Side-chain preferences of a minibinder against a Spirochaetales acetyltransferase

The target is an acetyltransferase from Spirochaetales, possibly a single domain of the full protein. The site spans helices, strands and loops, and is rich in glutamate, aspartate and tyrosine. All structures and reported effects come from prediction rather than measurement.

Target sequence: MNRQTIDKLKNPEITFNKLEMADLDLLYKWYHTDFVNQWYDKENPDWTRQQIEEKYIPYVRGEKPLDSYIILCGGVKMGYVQVYLLEDYPEYDELVQAGEGAAGVDLFIGERDYLHKGLGPVIIRELLKNIVFKDDAVTKCIIGPEPKNTAAIKAYGKAGFKYIKTIQVPEEEEPEYIMEIRREEIV

Starting binder sequence: PPRDNRKSFDIDPRLLARAKRELGVEGDDYIVYSYAYIRDGILNIFIPIKYRGKWLRAEYRYDLRR

Folding the sequences together gives this model.
């Protein structure tokens, strides 16, 4: 780990850029990184470039009701996050039953140097403040890691999320451990 | 997370026209992303339409068990 990386981790500045076409190379890399793909879209263990393009180009172009961002730490692209409204995904919300004003998020850290450095809660708090709850219509946020992903669950708990229910999406092997934070609960 | 990797499909033009009327969408400056799913014998057609920078939503349900 070089000096510049060490300095950025001591004083992490978290920012978010809207996903761009140039970022598809980085998403392809991350989908082929084992500590990412073991949790994120793991049903396909070998994503092709075409599959990455089919999934993400519509988000870049604003053609689906889901907002995609690259996470930067000190200006270094190191992760991915997406934000959506549960009301735009009724099939999923039939299982979650999130109630009015609910947003959902999914994220991962894609670079090994940034794992297990305590950045999870920092990223999540900045995301909630600057993206999710900046929309006045959003009153709560949910996230659904696998129950076995205890590191993620712990990070979300440190950020103020609380467990509400476990759901099974019929097409998925593993259940989702749904956690929620309300707008008035952010720190 | 939601399953939004379902293929978009060519929506029935008459149903799209109905959705546009109900949502107040005029003209051709919109983006539609539509999909359908069946759960418990109910066909659900969901039609999100992006219009003037906002996502609007129409949903139609058909009971296939009858």
């Amino acid at each position: 780990m070089n000096r510049q990386t060490i300095d950025k981790l001591k004083n992490p500045e978290i920012t978010f850029n809207k996903l761009e076409m140039a970022d598809l190379d980085l998403l392809y890399k991350w989908y082929h990184t084992d500590f990412v793909n073991q949790w994120y879209d793991k049903e396909n263990p070998d994503w092709t470039r075409q599959q990455i393009e089919e999934k993400y180009i519509p988000y870049v172009r604003g053609e689906k009701p889901l907002d995609s961002y690259i996470i930067l730490c000190g200006g270094v692209k190191m992760g991915y996050v997406q934000v959506y409204l549960l009301e735009d995904y009724p099939e999923y919300d039939e299982l979650v039953q999130a109630g009015e004003g609910a947003a959902g998020v999914d994220l991962f850290i894609g670079e090994r140097d940034y794992l297990h450095k305590g950045l999870g809660p920092v990223i999540i708090r900045e995301l909630l403040k600057n993206i999710v709850f900046k929309d006045d219509a959003v009153t709560k946020c949910i996230i659904g890691p696998e129950p076995k992903n205890t590191a993620a669950i712990k990070a979300y708990g440190k950020a103020g999320f609380k467990y509400i229910k476990t759901i099974q999406v019929p097409e998925e092997e593993e259940p989702e451990y749904i956690m929620e934070i309300r707008r008035e609960e952010i720190v | 997370p939601p399953r939004d990797n379902r293929k978009s499909f060519d929506i029935d033009p008459r149903l799209l026209a109905r959705a546009k009327r109900e949502l107040g969408v005029e003209g051709d400056d919109y983006i539609v992303y539509s999909y359908a799913y069946i759960r418990d014998g109910i066909l659900n057609i969901f039609i999100p339409i992006k219009y003037r920078g906002k996502w609007l939503r129409a949903e139609y349900r058909y009971d296939l068990r009858r």

The 66-residue binder lays its N-terminal loop against target Y84, Y89, Y92, D106 and E171, while its three strands meet target G62 to P65 and E87 to E94. All mutations are in the binder. Each design is made from and compared with the reference, the best sequence so far, which is initially the starting binder.

Design 1, Y to N at position 33 with A to W at position 36, makes predicted binding essentially no different. Binder Y33 rests against target K64 and P65, whereas the smaller asparagine only grazes target E63 and K64. Position 36 has no steady contact as either residue. Binder D4 gains a salt bridge with target K64, which may offset the lost packing. The reference is unchanged.

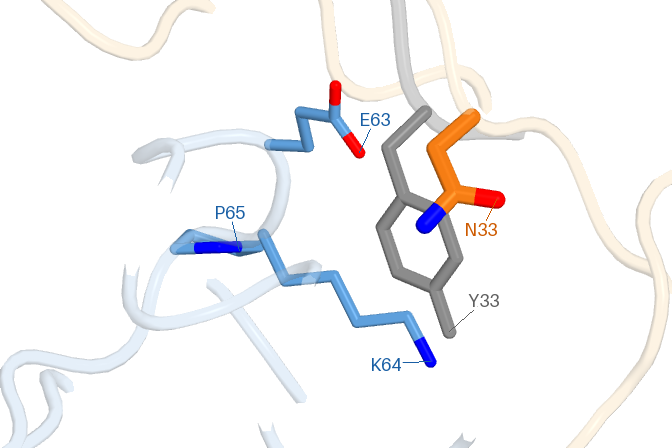
Y to N at position 33 near target E63, K64 and P65, with the old side chain gray, the new one orange and target residues blue. These views use one predicted model apiece and draw its polar contacts as dashes; the description keeps to bonds found in a majority of the models.

Design 2 combines P to A at position 1, Y to D at position 37 and R to E at position 39. The computed verdict is much worse, and no reliable pose is found. In the reference, binder P1 touches target D106, while binder Y37 and R39 engage target E91 and E94 through hydrogen bonds and salt bridges. Placing carboxylates opposite these glutamates probably causes repulsion, although the mutations are not separated. None is kept.

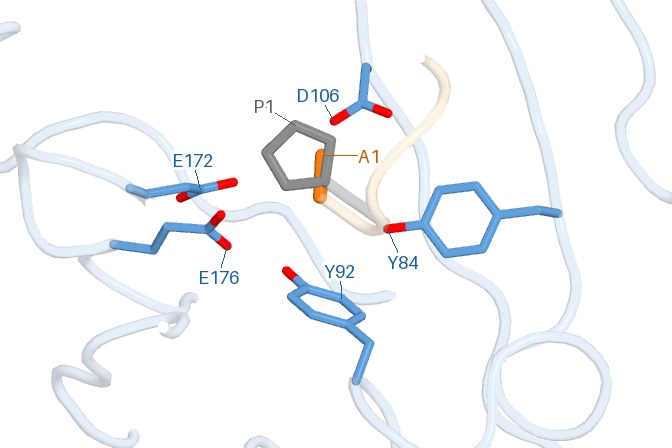
P to A at position 1, with target Y84, Y92, D106, E172 and E176.

In design 3, it would seem that P to R at position 2 and R to Q at position 6 leave predicted affinity where it was. Binder R2 leaves the proline's seat among target Y84, Y89 and Y92 and forms salt bridges with target E172 and E176, while binder P1 moves onto target Y84 and Y89. Binder Q6 lies against target Y89, giving up the arginine's salt bridge with target E91. The loop appears to trade one arrangement for an equivalent one, and the reference stands.

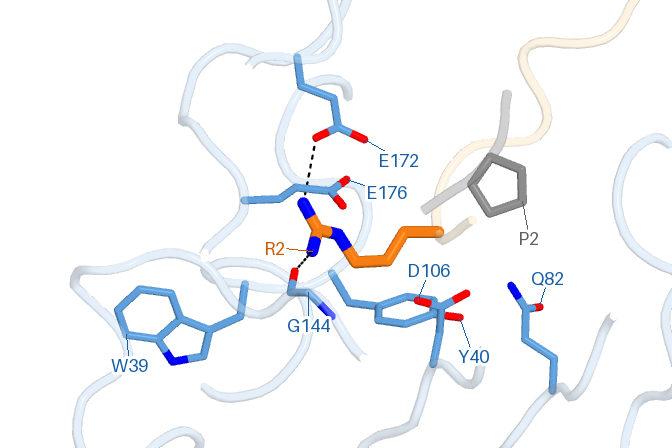
P to R at position 2, with the old binder laid onto the new pose and target Y40, D106, G144, E172 and E176.

Design 4, R to I at position 3 with D to Q at position 4, can be called neutral for predicted binding. The arginine lies against target E171, and isoleucine extends that contact to target E91 and V169. Binder Q4 retains the aspartate's hydrogen bond to target Y59 but loses its contacts with target Y89 and K64. Gains and losses may cancel, and neither mutation is retained.

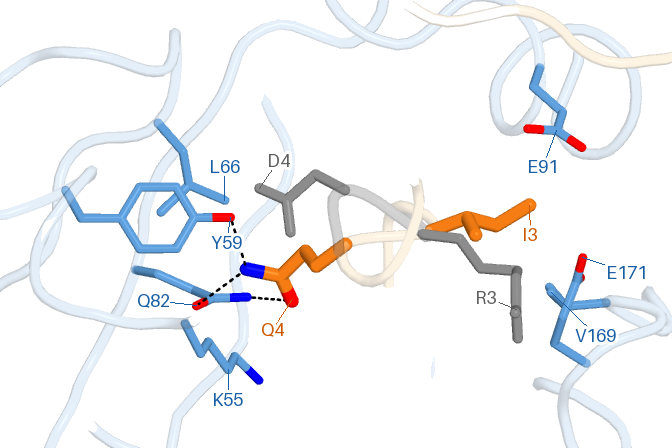
D to Q at position 4 and R to I at position 3, with target Y59, E91, V169 and E171.

Should design 5, R to E at position 6 with R to V at position 57, be adopted, the target is expected to be held far more weakly. No pose can be assigned with confidence. Binder R6 had paired with target E91, and binder R57 with target E87 and D88. Glutamate reverses the first charge, and valine is too short and nonpolar to replace the second. Since glutamine is tolerated at position 6 in design 3, repulsion or the loss of R57 is likelier to be responsible than the mere absence of R6. Both mutations are dropped.

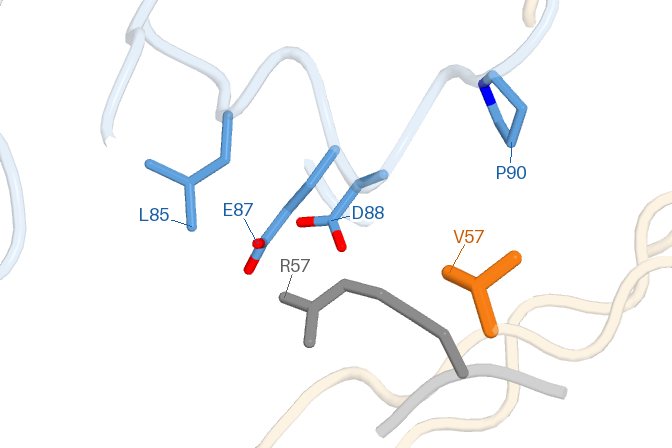
R to V at position 57, with target L85, E87, D88 and P90.

Following A to L at position 36 and N to H at position 44 in design 6, predicted binding is enhanced. Position 36 still has no steady target contact, and histidine only brushes target E94, so direct contacts explain little. Elsewhere, binder Y37 gains packing against target P90, and binder D4 exchanges a backbone hydrogen bond to target K64 for a salt bridge. An indirect effect on how the strands sit is possible. This design becomes the reference.

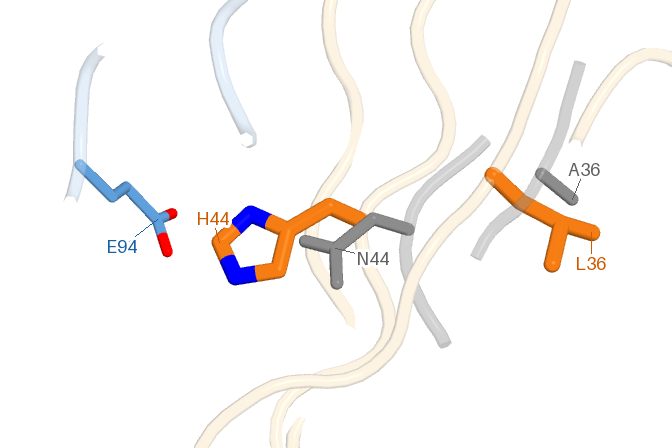
N to H at position 44 and A to L at position 36, with target E94.

Design 7, K to V at position 7 with F to N at position 46, makes predicted binding much weaker, leaving no dependable pose. Binder K7 has no steady contact in the reference, whereas binder F46 covers target D88 and P90. An aromatic face suits a proline ring in a way that a small amide does not, so position 46 is the more likely cause. The design is discarded.

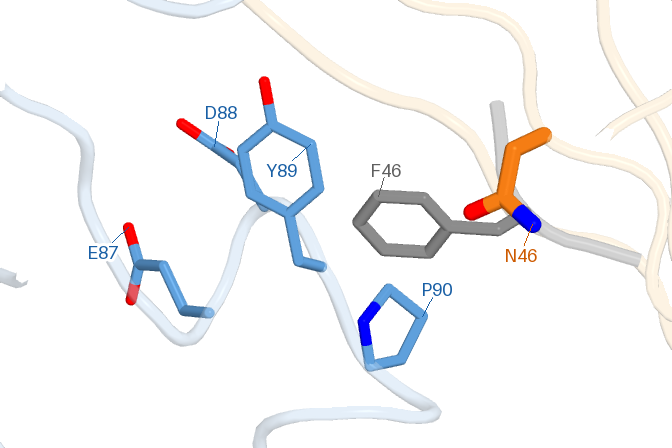
F to N at position 46, with target E87, D88, Y89 and P90.

For design 8, D to E at position 4 with R to Y at position 39, the computed verdict is no real difference. Binder E4 preserves the hydrogen bond to target Y59 and the salt bridge with target K64. Binder Y39 stays against target E94 but lacks the arginine's salt bridges with target E91 and E94, suggesting that a positive charge here is dispensable in this setting. The reference remains design 6.

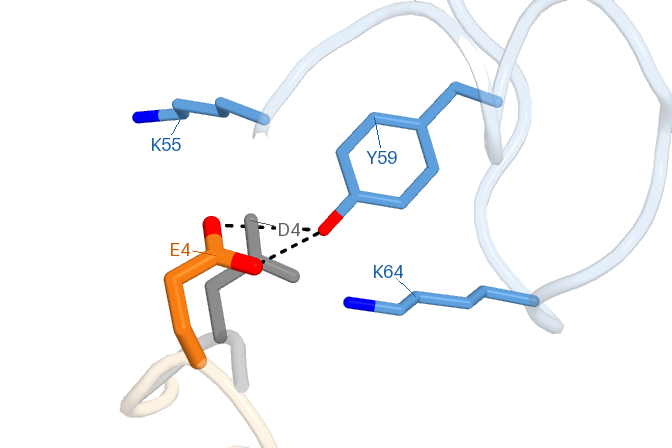
D to E at position 4, with target K55, Y59 and K64.

In design 9, D to N at position 4, Y to F at position 37 and R to F at position 39 appear to leave predicted affinity far lower. Binder N4 still hydrogen-bonds to target Y59 but cannot form the salt bridge with target K64. Binder F37 keeps its packing on target P90 and E91 while losing the hydrogen bond to target E94. Binder F39 lies against target E94 and L95 without salt bridges. Compared with design 8, target E94 now faces rings with no polar group, which plausibly accounts for much of the loss. None of these mutations is kept.

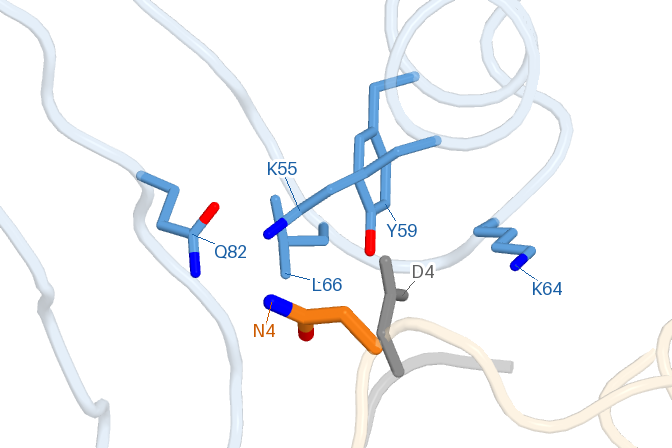
D to N at position 4, with target K55, Y59, K64, L66 and Q82.

Design 10, P to M at position 1 with P to A at position 48, can be called a gain for predicted binding. Binder M1 keeps the contact with target D106 and adds backbone hydrogen bonds to target Y92 and E176, perhaps because the terminus is no longer constrained by a proline ring. Binder R3 switches its salt bridge from target E171 toward target D41 and E43. Position 48 loses only a faint contact with target P65. The rearranged loop is the likely source of the gain, though neither mutation is tested alone. Both enter the reference.

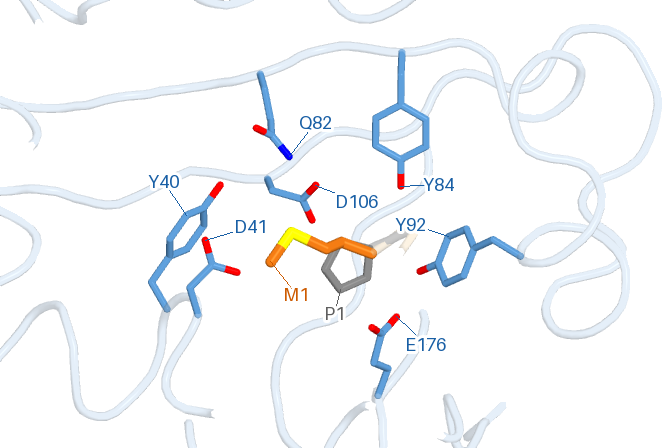
P to M at position 1, with target Y40, D41, Y92, D106 and E176.

Should design 11 be adopted, with R to E at position 3, I to L at position 31 and R to E at position 39, the target is expected to be held far more weakly. Binder L31 touches target E63 just as isoleucine does. Binder E3, however, loses the salt bridges with target D41, E43 and E172 and sits near the like charge of E172, while binder E39 similarly confronts target E94. Repulsion in both places is the natural reading, and the design is set aside.

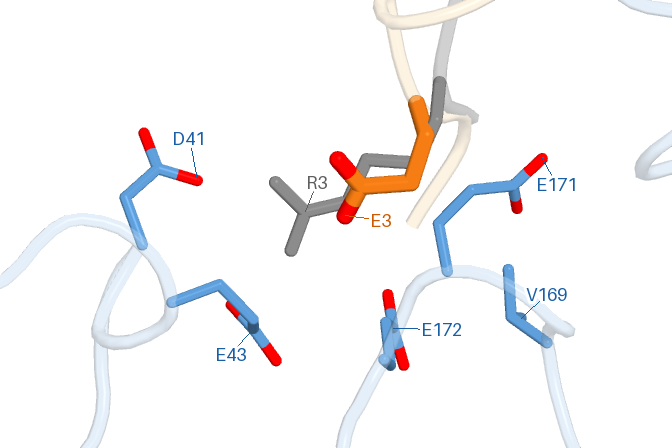
R to E at position 3, with target D41, E43, V169, E171 and E172.

Following Y to K at position 37 and E to W at position 59 in design 12, predicted binding is greatly reduced. Binder K37 forms salt bridges with target E91 and E94 but loses the tyrosine's packing on target P90 and E94. Binder W59 touches target P90, as the glutamate does, and removes a negative charge near target E94. Better charge matching thus seems unable to compensate for the lost tyrosine, or for the bulk of tryptophan. The reference stays design 10.

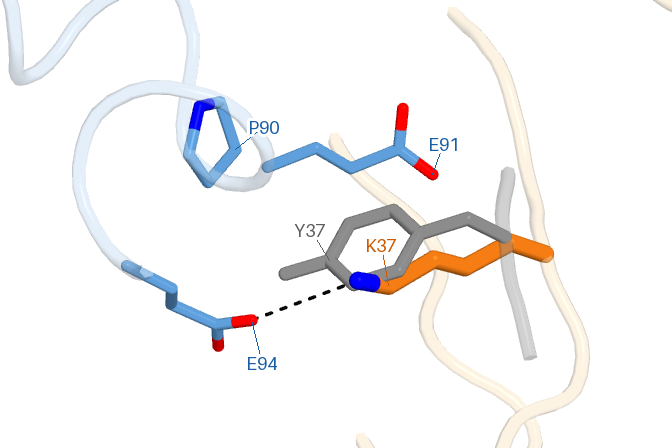
Y to K at position 37, with target P90, E91 and E94.

Design 13, M to R at position 1, I to R at position 31 and Y to N at position 33, makes predicted binding much weaker. Binder R1 gains a salt bridge with target D41, and binder R31 one with target E63. Meanwhile binder R3 loses target D41 and E43, so the terminal arginines may compete. Binder N33 forfeits close packing on target K64, P65 and Y89, although the same mutation is tolerated in design 1. The cause cannot be assigned to one position, and nothing is carried forward.

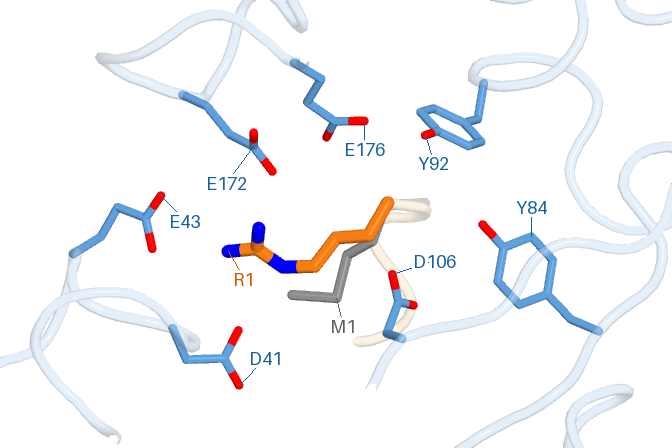
M to R at position 1, with target D41, E43, Y92, D106 and E176.

For design 14, I to F at position 38 with Y to F at position 60, the computed verdict is no appreciable difference. Neither position has a steady target contact before or after mutation, consistent with the lack of effect. The reference is retained.

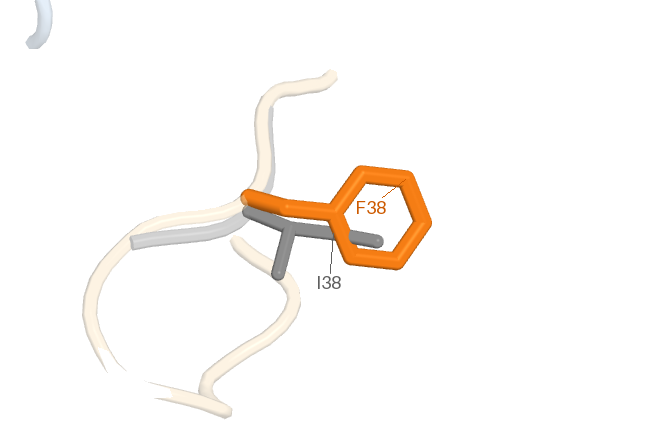
I to F at position 38, with no target residue close enough to be drawn.

In design 15, R to Q at position 3 and I to N at position 31 seem to leave predicted affinity lower. Binder Q3 hydrogen-bonds to target E172 but cannot replace the salt bridges with target D41, E43 and E172. Binder N31 loses contact with target E63. Isoleucine is tolerated at position 3 in design 4, so the arginine may matter mainly in the loop arrangement adopted since design 10, or the loss may lie at position 31. Neither mutation is kept.

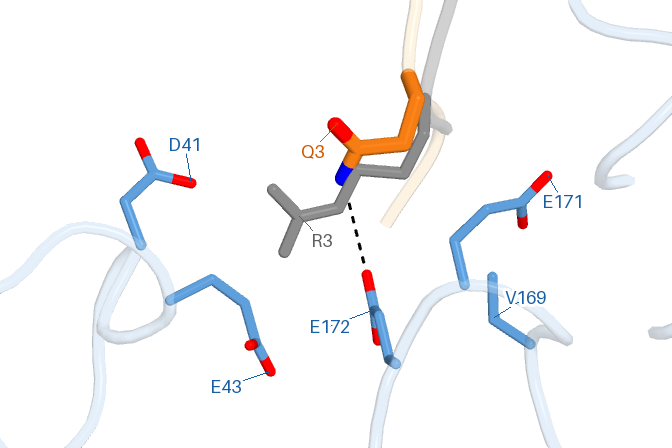
R to Q at position 3, with target D41, E43, V169, E171 and E172.

Design 16, Y to E at position 37, R to F at position 39 and R to F at position 57, can be called a large loss for predicted binding. The pose shifts, and positions 37 and 39 lose steady contact with the target. Binder F57 abandons target E87 and D88, the arginine's salt-bridge partners, for target P90, E91 and E94. Removing so many polar anchors while adding an acid probably dislodges the strands. The design is not retained.

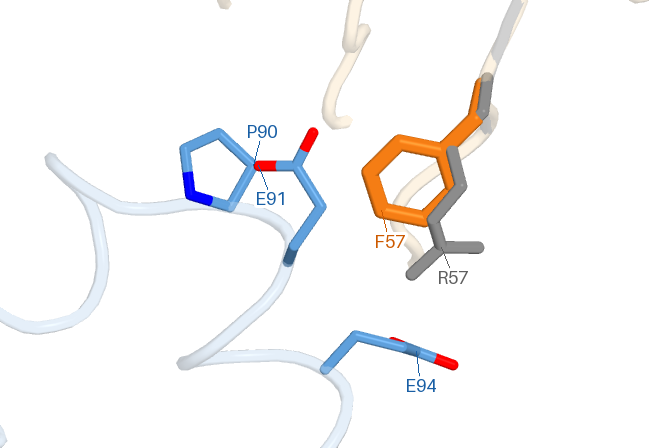
R to F at position 57, with the old binder laid onto the new pose and target P90, E91 and E94.

Should design 17 be adopted, with S to T at position 8, E to R at position 59 and Y to F at position 62, the target is expected to be held more tightly. Positions 8 and 62 have no steady target contact in either form. Binder R59 preserves the packing on target P90 and turns a like-charge encounter with target E94 into a salt bridge, making it the probable, though not isolated, cause. All three mutations enter the reference.

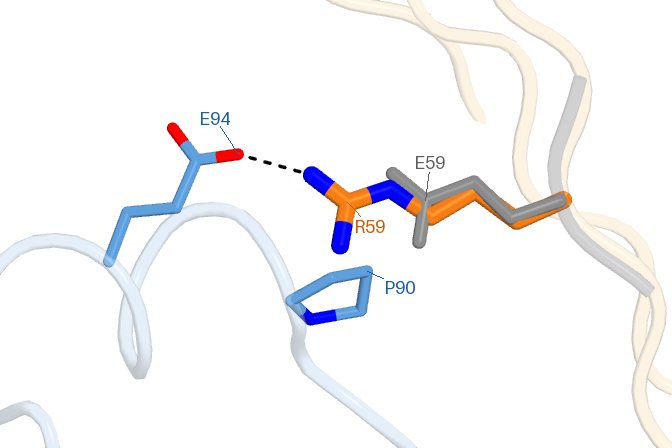
E to R at position 59, with target P90 and E94.

Design 17 is the best overall, with a confidently modelled interface and predicted binding far stronger than at the start. It accumulates the mutations of designs 6, 10 and 17.

Final binder sequence: MPRDNRKTFDIDPRLLARAKRELGVEGDDYIVYSYLYIRDGILHIFIAIKYRGKWLRARYRFDLRR

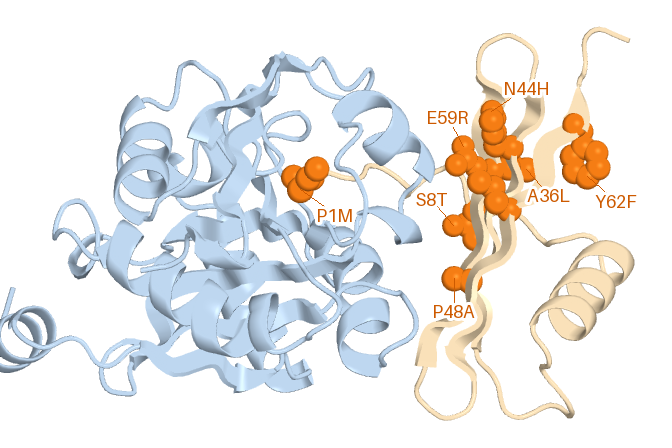
The final complex, with the target pale blue, the binder pale orange and side chains that differ from the start as orange spheres.

The predictions favor a binder that meets this acidic site with well-placed arginines and aromatic rings. On the strands, they favor R57 opposite target E87 and D88, R59 opposite target E94, and F46 over target D88 and P90. Binder Y37 both covers target P90 and hydrogen-bonds to target E94, and every design replacing it fares much worse. Position 39 accepts arginine or tyrosine, while binder I31, Y33 and W55 cover the stretch from target E63 to P65. In the loop, the favored arrangement has M1 hydrogen-bonding through its backbone to target Y92 and E176, P2 among the target tyrosines, and R3 beside target D41, E43 and E172.

The predictions disfavor acids at binder positions 3, 6, 37 and 39, and leaving target E94 without a polar partner. Added positive charge is not sufficient in itself, since the designs that gain salt bridges at positions 31 or 37 while giving up aromatic packing have much weaker predicted binding.